# Substitutions in a nanobody against ribosomal protein bS6

The target is small ribosomal subunit protein bS6 from Candidatus Acidulodesulfobacterales.

Target sequence: MTKGGILKNNIFSDINHNFPRKYETVIIINPDLDDSQYNQFIEKIKGIIVKENAEIISISDWGLRKLSYEIKKISKGRYVVIHFLAKSNVVAELERNLRNIEDCLRYQTVLFTNDLESSKEEAVNV

Starting nanobody, numbered sequentially along the chain: EVQLVESGGGLVQPGGSLRLSCAASGSITNVLTKAWYRQAPGKGRELVAGINSNGITYYADSVKGRFTISRDNAKNTLYLQMNSLRPEDTAVYYCAFLLYYYSPGQYRRYWGQGTLVTVSS

Backbone model:
Amino acid sequence: MTKGGILKNNIFSDINHNFPRKYETVIIINPDLDDSQYNQFIEKIKGIIVKENAEIISISDWGLRKLSYEIKKISKGRYVVIHFLAKSNVVAELERNLRNIEDCLRYQTVLFTNDLESSKEEAVNV
Amino acid sequence: EVQLVESGGGLVQPGGSLRLSCAASGSITNVLTKAWYRQAPGKGRELVAGINSNGITYYADSVKGRFTISRDNAKNTLYLQMNSLRPEDTAVYYCAFLLYYYSPGQYRRYWGQGTLVTVSS
């Protein structure tokens, strides 16, 4: 979720920007990684997400799939789908790190729009 | 509604160990993650460790290798084994369960009251 960032009143952006949302990141991974290299890749991703206080809901290995076009002269990739609950800054940090990982061929993150009420418990005073 | 009660905190010397427990009761369904957070004086609450419904664990770098999260689903209990404790681990530790409710389609996080861990010589 983003507000366009440019409103005349300062109040508009603070209320809606900083509560957690469910995100889905799809990662296409070099198909030639052995199990040890794959596990190291996954642990690195988990660490990035956790460092930003986000929670990992699921990590799904969709396996090897044919790409619609080559990436770095590779025609297949290993697809992993990660669901996590996080504030929006976590997506930027995750994608910055993914951009710099050679074995990450492609990535895409989308907001899981079905979860618009995910921060309800944060509003309840204890 | 879910109620979480932490126990096992206390005073311990550096290098020592503690095991925290979190007992859950109430309407426990569709739990996505179970986690331990901590809050040191004057600091924000930070994620320490978590475990998802499929048993995937994750840890803050500062505790990796020293702390172990585990669960007993039959007893609705979450554990944190804390070894090689350091003064920097001094904090109130909170248990948190993240649930998903299909109607109206939302996530809800429940918190315990916290248990104090003090690491001091």
């Amino acid at each position: 979720m983003t507000k366009g960032g440019i409103l005349k009143n300062n109040i508009f952006s603070d209320i809606n920007h900083n509560f957690p949302r469910k995100y889905e990141t799809v990662i296409i991974i070099n198909p030639d990684l052995d199990d040890s290299q794959y596990n190291q890749f996954i642990e690195k991703i988990k660490g990035i997400i956790v460092k930003e206080n986000a929670e990992i809901i699921s990590i799904s290995d969709w396996g090897l799939r044919k790409l619609s076009y080559e990436i770095k002269k590779i025609s297949k990739g290993r697809y992993v789908v990660i669901h996590f609950l996080a504030k929006s800054n976590v997506v930027a940090e995750l994608e910055r790190n993914l951009r710099n990982i050679e074995d990450c061929l492609r990535y895409q993150t989308v907001l899981f729009t079905n979860d618009l009420e995910s921060s309800k418990e944060e509003a309840v005073n204890v | 509604e879910v109620q979480l009660v932490e126990s096992g905190g206390g005073l311990v010397q550096p290098g020592g160990s503690l095991r925290l427990s979190c007992a859950a009761s109430g309407s426990i369904t569709n739990v996505l993650t179970k986690a331990w957070y901590r809050q040191a004086p004057g600091k924000g609450r930070e994620l320490v460790a978590g475990i998802n419904s499929n048993g995937i664990t994750y840890y803050a770098d500062s505790v990796k290798g020293r702390f172990t999260i585990s669960r007993d689903n039959a007893k609705n209990t979450l554990y944190l084994q804390m070894n090689s404790l350091r003064p920097e681990d001094t904090a109130v530790y909170y248990c948190a369960f993240l649930l998903y409710y299909y109607s109206p389609g939302q996530y809800r996080r429940y918190w315990g009251q916290g248990t104090l861990v003090t690491v001091s010589s």

Every structure and binding outcome here comes from computational prediction, and none has been measured.

## 1. Positions 52 and 108

Would N to T at position 52 and R to Y at position 108 make the binder better? Probably, yes: predicted binding improves, and this variant becomes the working design.

In CDR2, N52 lies against the target's I57 and hydrogen-bonds to its backbone. T52 gives up that bond but rests against both I56 and I57 of the target, and its methyl group may suit these nonpolar strand residues. In CDR3, R108 has no steady contact, while Y108 just grazes the target's I6. The pose also shifts, and the binder's T33 loses its hydrogen bond to the target's E55, so the gain cannot be assigned to either substitution.

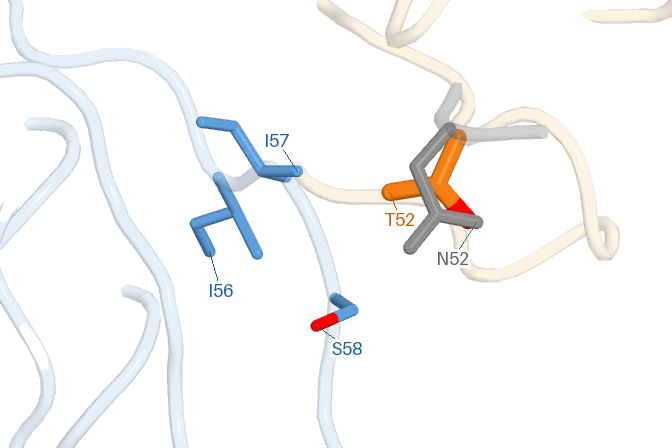
N to T at position 52, with the old side chain in gray, the new one in orange and the target's I56, I57 and S58 in blue. Throughout, dashed lines are the polar contacts of just the one model drawn; the text follows the consensus of the predictions, so the two can differ.

## 2. Positions 98 and 109

Do L to F at position 98 and R to S at position 109 increase binding, decrease it or leave it unchanged? They decrease predicted binding sharply, and the working design stays.

Both positions are in CDR3. L98 sits against the target's L85, and R109 forms a salt bridge with the target's E55. Serine cannot supply that positive charge, and phenylalanine may be too bulky for the leucine's place. The variant cannot be placed reliably on the target, so these reasons are inferred from the old contacts.

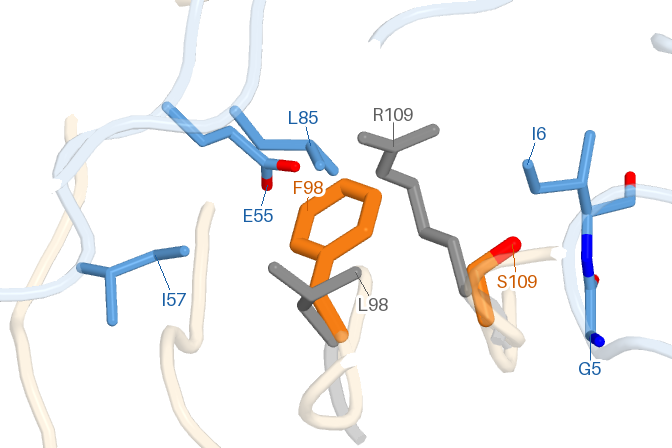
L to F at position 98 and R to S at position 109, near the target's E55, I57 and L85.

## 3. Positions 108 and 109

What do Y to R at position 108 and R to A at position 109 do to affinity? Predicted affinity falls steeply, and neither is kept.

Y108 has only a glancing contact to lose, whereas alanine at 109 removes the salt bridge to the target's E55. No dependable pose emerges. An arginine one position earlier apparently cannot stand in, perhaps because it points elsewhere.

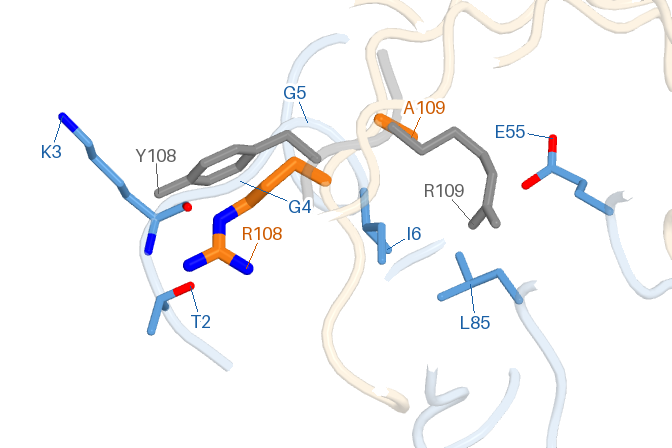
Y to R at position 108 and R to A at position 109, near the target's G5, I6 and E55.

## 4. Positions 56 and 58

Is binding preserved, improved or reduced after I to K at position 56 and Y to Q at position 58? It is predicted to be greatly reduced, so the working design stands.

In CDR2, the binder's I56 meets the target's I59, while Y58 spreads across the target's V50, E55 and I56. Glutamine lacks the ring's broad surface, and lysine may put a positive charge near the target's K46. Either could explain why the variant finds no clear position.

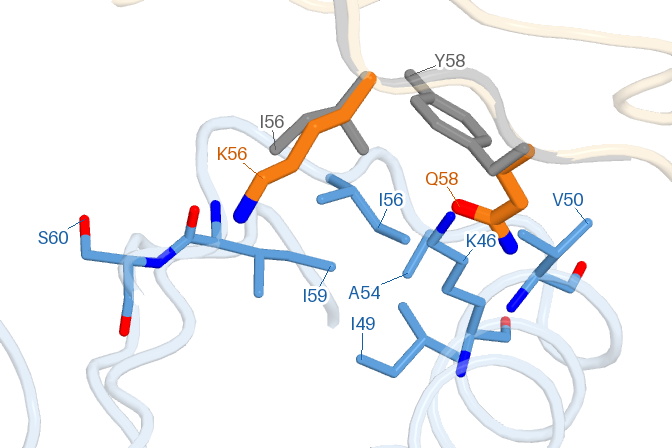
I to K at position 56 and Y to Q at position 58, near the target's K46, V50, I56 and I59.

## 5. Positions 52 and 104

How does a variant with T to N at position 52 and P to T at position 104 compare with the working design? It is predicted to underperform by a wide margin and is set aside.

The reversion removes the threonine lying against the target's I56 and I57, and the pose becomes uncertain. Yet the starting design docks with N52, so that substitution is an incomplete explanation. P104 has no steady target contact, but its rigid ring may help shape CDR3.

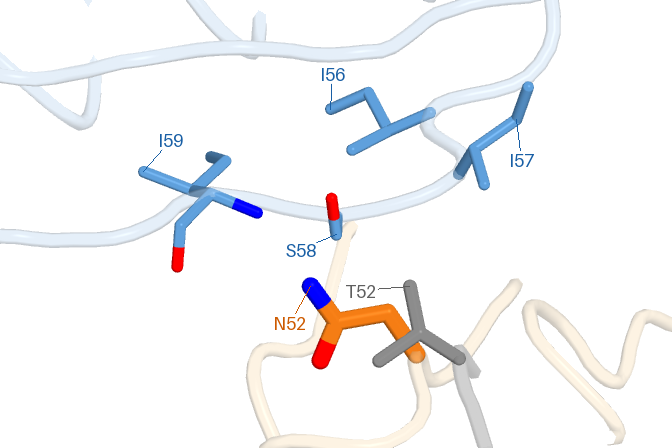
T to N at position 52, beside the target's I56, I57, S58 and I59.

## 6. Positions 33 and 102

Would T to S at position 33 and Y to R at position 102 make the binder better? Probably, yes: the prediction improves, and both pass into the working design.

In CDR1, T33 leans on the target's E55 and hydrogen-bonds to the backbone of the target's I56. S33 instead hydrogen-bonds to E55. The pose shifts, bringing framework residue L47 against E55 too. Shedding a methyl group may let the hydroxyl and its neighbors settle around that glutamate. CDR3 position 102 has no steady contact before or after, though an indirect contribution remains possible.

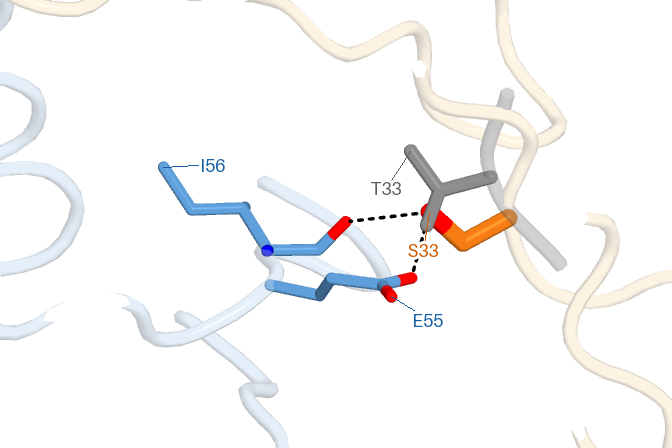
T to S at position 33, beside the target's E55 and I56.

## 7. Positions 58 and 109

Does binding rise, fall or hold with Y to K at position 58 and R to S at position 109? Predicted binding falls a long way, and the working design is retained.

Y58 now lies across the target's K46, V50, E55 and I56, and hydrogen-bonds to the backbone of that I56. Lysine replaces the ring with a flexible, positive chain near K46, while serine removes R109's salt bridge to E55. With both disturbed, no trustworthy pose is found.

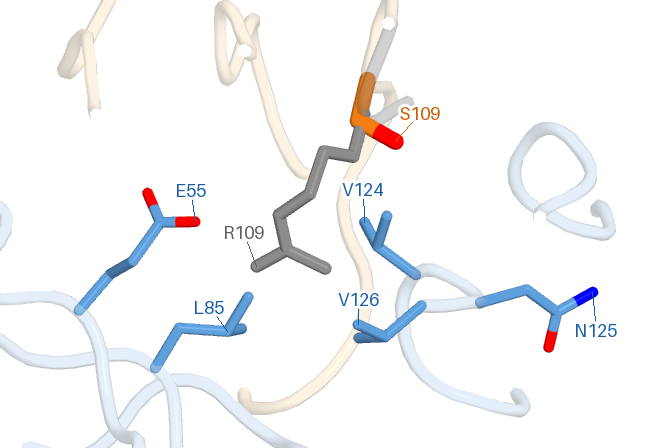
R to S at position 109, near the target's E55 and L85.

## 8. Positions 33 and 100

How does affinity respond to S to G at position 33 and Y to N at position 100? It is expected to drop heavily, and both are discarded.

Glycine has no hydroxyl to continue S33's hydrogen bond to the target's E55, and it may loosen CDR1. Y100 in CDR3 has no steady target contact, which makes position 33 the more obvious suspect. The variant's placement is too uncertain to check this.

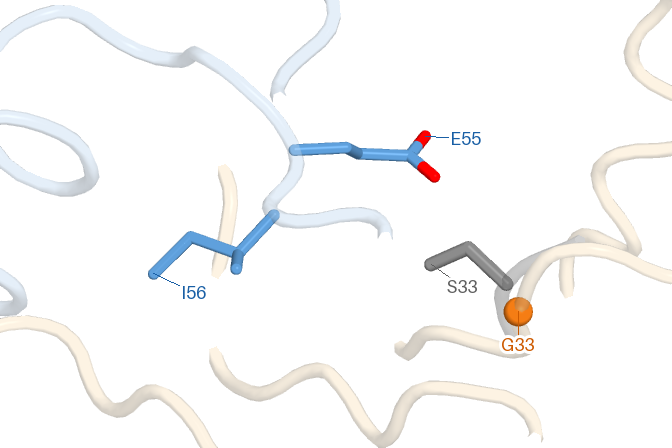
S to G at position 33, beside the target's E55 and I56.

## 9. Positions 108 and 109

Do Y to L at position 108 and R to N at position 109 preserve, improve or reduce binding? They strongly reduce it in the prediction, leaving the working design as it is.

Y108 only brushes the target's G5, while R109 pairs with the target's E55. Asparagine is polar but short and uncharged, and the variant has no reliable pose. Together with the serine and alanine variants, this suggests that arginine's reach and charge matter.

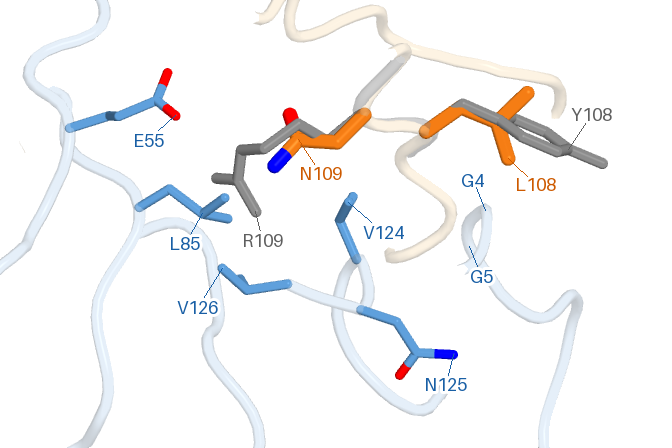
Y to L at position 108 and R to N at position 109, near the target's G4, G5 and E55.

## 10. Positions 56 and 100

Where does a variant with I to E at position 56 and Y to R at position 100 stand against the working design? It probably about matches it in predicted binding and is not carried forward.

The binder's I56 rests on the target's I59, whereas E56 forms a salt bridge with the target's K46. The pose shifts, and the binder's S53 gains hydrogen bonding to the backbone of the target's I57. These polar gains may offset the lost nonpolar contact. Position 100 has no steady contact with either side chain.

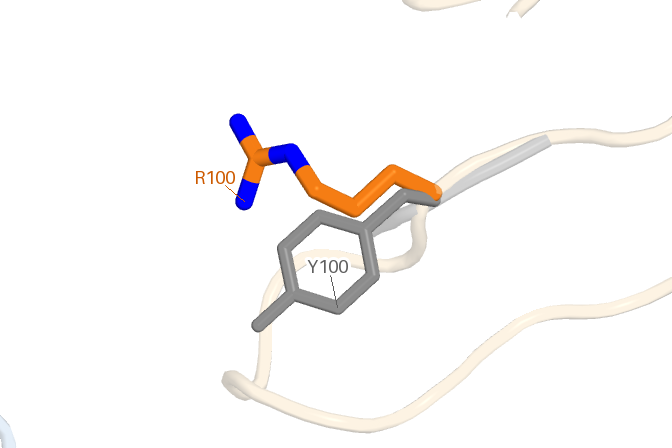
Y to R at position 100, with no target residue close enough to be drawn.

## 11. Positions 58 and 98

Would Y to F at position 58 and L to Y at position 98 improve the binder? Probably not; the prediction looks far worse, and neither is adopted.

Phenylalanine keeps Y58's ring but lacks the hydroxyl for bonding to the backbone of the target's I56. L98 fits against the target's I57 and L85, where tyrosine, like phenylalanine earlier, may be too large. The variant has no convincing pose to tell these effects apart.

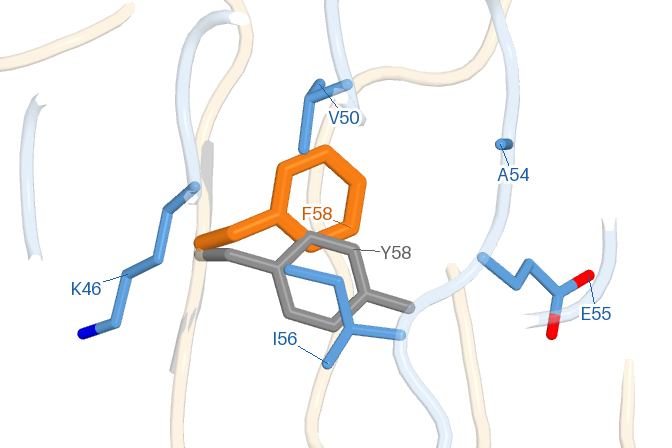
Y to F at position 58, near the target's K46, V50, E55 and I56.

## 12. Positions 106 and 108

Is binding increased, decreased or unchanged by Q to L at position 106 and Y to F at position 108? It is predicted to decrease greatly, so the working design remains.

These CDR3 residues start in light contact with the target's N-terminal loop, Q106 at I6 and L7, and Y108 at G5. Afterward they skim its C-terminal end, L106 at K120 and F108 at E122 and V124.

The pose shifts as well. The binder's L98 gains contact with the target's E55, but the binder's Y37 and L47 no longer press against it, and Y58 leaves the target's K46. Removing polar groups at the edge may thus unsettle the center of the interface.

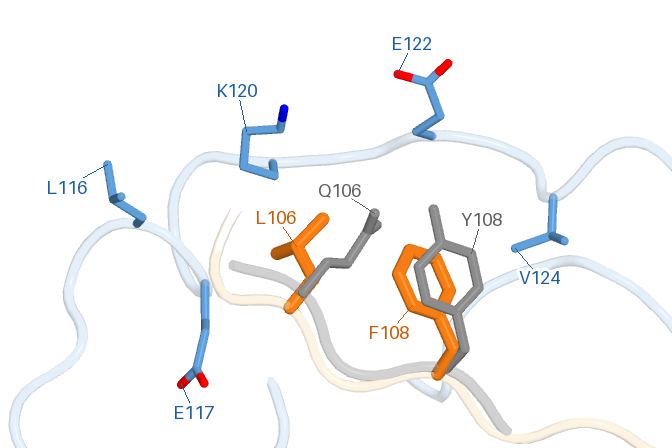
Q to L at position 106 and Y to F at position 108, near the target's K120, E122 and V124.

## 13. Positions 32 and 58

What happens to affinity with L to M at position 32 and Y to Q at position 58? Computed affinity declines sharply, and the variant is dropped.

L32 in CDR1 touches the target's I57, and methionine is a fairly conservative replacement. Glutamine can hydrogen-bond but probably cannot cover the target's K46, V50, E55 and I56 as Y58 does. Both variants containing Q58 lack a dependable pose, which points toward that substitution without isolating it.

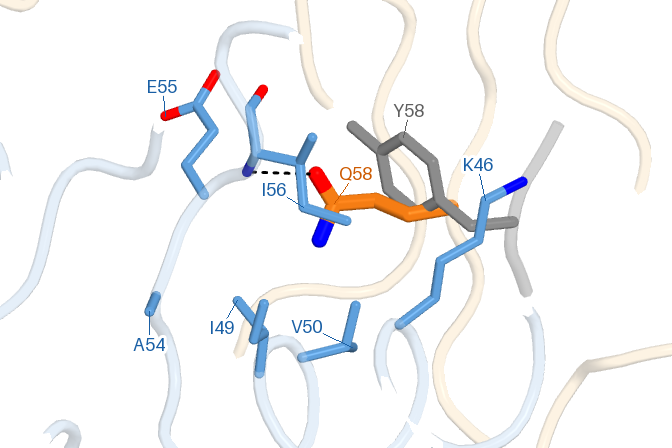
Y to Q at position 58, near the target's K46, V50, E55 and I56.

## 14. Positions 57 and 107

Is binding preserved, improved or reduced following T to W at position 57 and Y to S at position 107? The prediction is for much reduced binding, and the working design is kept.

T57 in CDR2 hydrogen-bonds to the target's K46 through its backbone, which tryptophan could also do unless its bulk displaces the loop. Y107 in CDR3 lies against the target's K22, and serine is probably too small to maintain that contact. The resulting pose is unresolved.

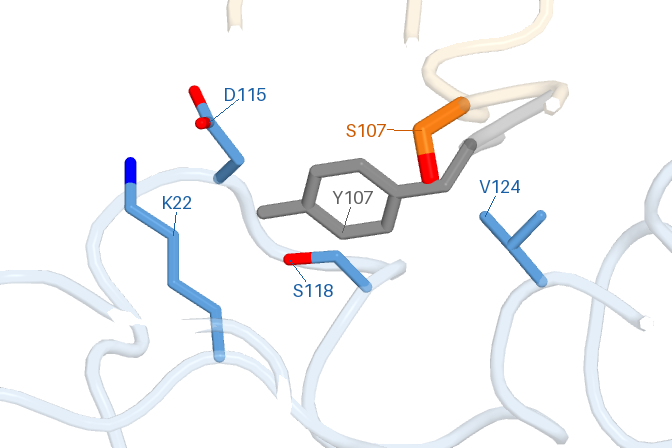
Y to S at position 107, near the target's K22, D115 and S118.

## 15. Positions 33 and 105

How does the binder fare with S to G at position 33 and G to R at position 105? It is predicted to fall far short of the working design, and both are left behind.

G33 again removes the hydroxyl that bonds to the target's E55, and again the binder cannot be placed with confidence. G105 has no steady target contact, but glycine permits backbone turns that arginine may resist, so CDR3 could be disturbed too.

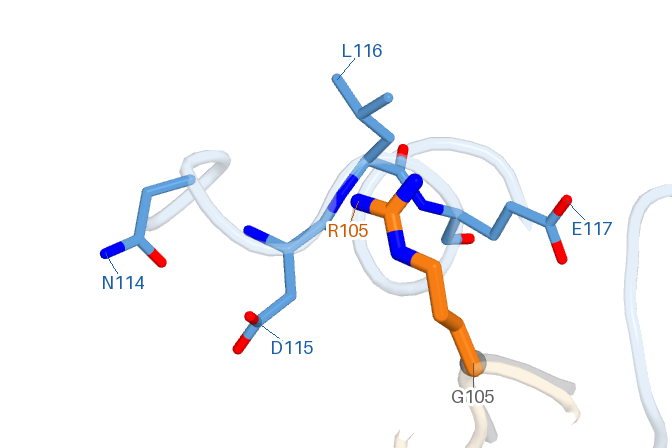
G to R at position 105, near the target's D115, L116 and E117.

## 16. Positions 53 and 58

Would S to V at position 53 and Y to F at position 58 give a better binder? Probably not; predicted binding is much weaker, and the working design holds.

S53 in CDR2 makes only slight contact with the target's I57, and a branched valine might crowd that spot. F58 once more appears in a variant without a reliable pose. This suggests that Y58's hydrogen bond to the target backbone matters alongside its ring.

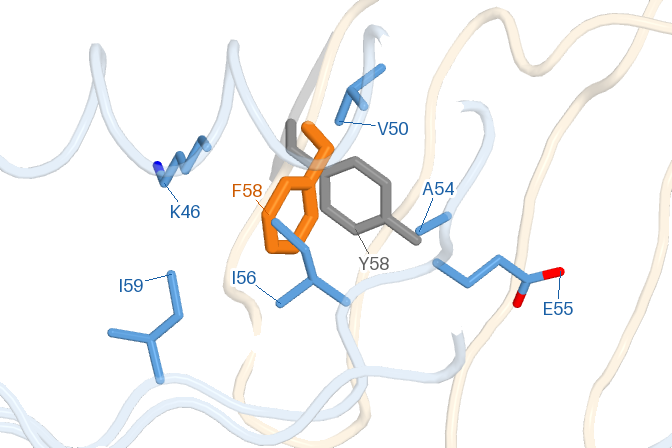
Y to F at position 58, near the target's V50, E55, I56 and I59.

## 17. Positions 35 and 105

Do A to W at position 35 and G to R at position 105 raise binding, lower it or leave it alone? They lower predicted binding substantially, and neither is kept.

A35 in CDR1 just reaches the target's E55, which the binder's S33, Y37 and R109 already engage. Tryptophan may overfill that space. Replacing G105, which has no steady contact, may again strain CDR3. No clear pose is available to test either idea.

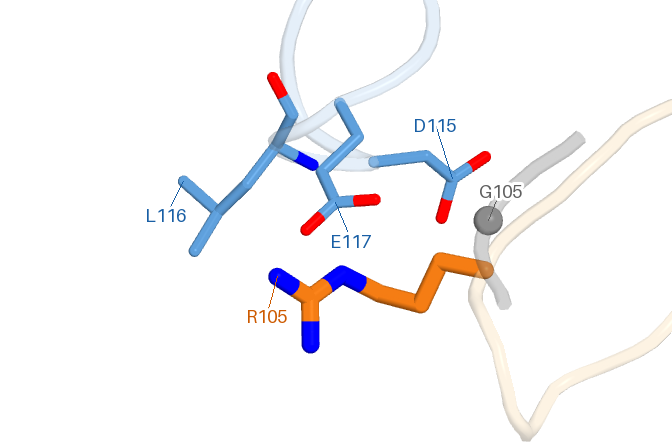
G to R at position 105, near the target's D115, L116 and E117.

## What this target wants from a binder

The best design is variant 6, carrying T to S at position 33, N to T at position 52, Y to R at position 102 and R to Y at position 108. Its predicted binding is far better than the starting design's, though its modelled interface is only moderately confident.

Final sequence: EVQLVESGGGLVQPGGSLRLSCAASGSITNVLSKAWYRQAPGKGRELVAGITSNGITYYADSVKGRFTISRDNAKNTLYLQMNSLRPEDTAVYYCAFLLYYRSPGQYYRYWGQGTLVTVSS

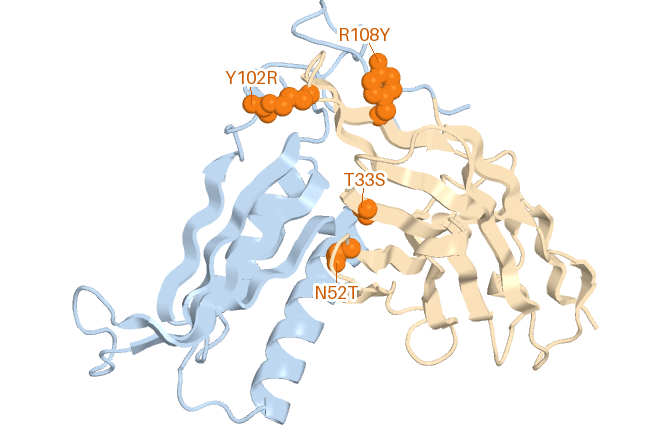
The whole final complex, with the target in pale blue, the binder in pale orange and the side chains that differ from the start as orange spheres.

Because substitutions come in pairs, preferences at single positions are inferences. The predictions favor surrounding the target's E55 with a small hydroxyl at binder position 33, a hydrogen-bonding tyrosine at 37 and a long, positive arginine at 109. They also favor tyrosine at binder position 58, with its ring across the target's K46, V50, E55 and I56 and its hydroxyl bonded to the backbone.

For the nearby nonpolar surface, they favor moderately sized side chains: the binder's L32 and T52 against the target's I57, and L98 against the target's I57 and L85. Binder position 56 appears to accept either isoleucine against the target's I59 or glutamate paired with the target's K46. Around the rim, the binder's Y107 meets the target's K22, and the backbone of the binder's T57 bonds to K46. The framework contributes too, with R45 and L47 at the target's N53 and K64 forming a salt bridge with the target's E43.

The predictions argue against replacing the binder's Y58 or R109, putting glycine at 33, or adding aromatic bulk at 35 or 98. They also call for caution at CDR3 positions 104 to 108, where even residues with little direct contact may help hold the pose.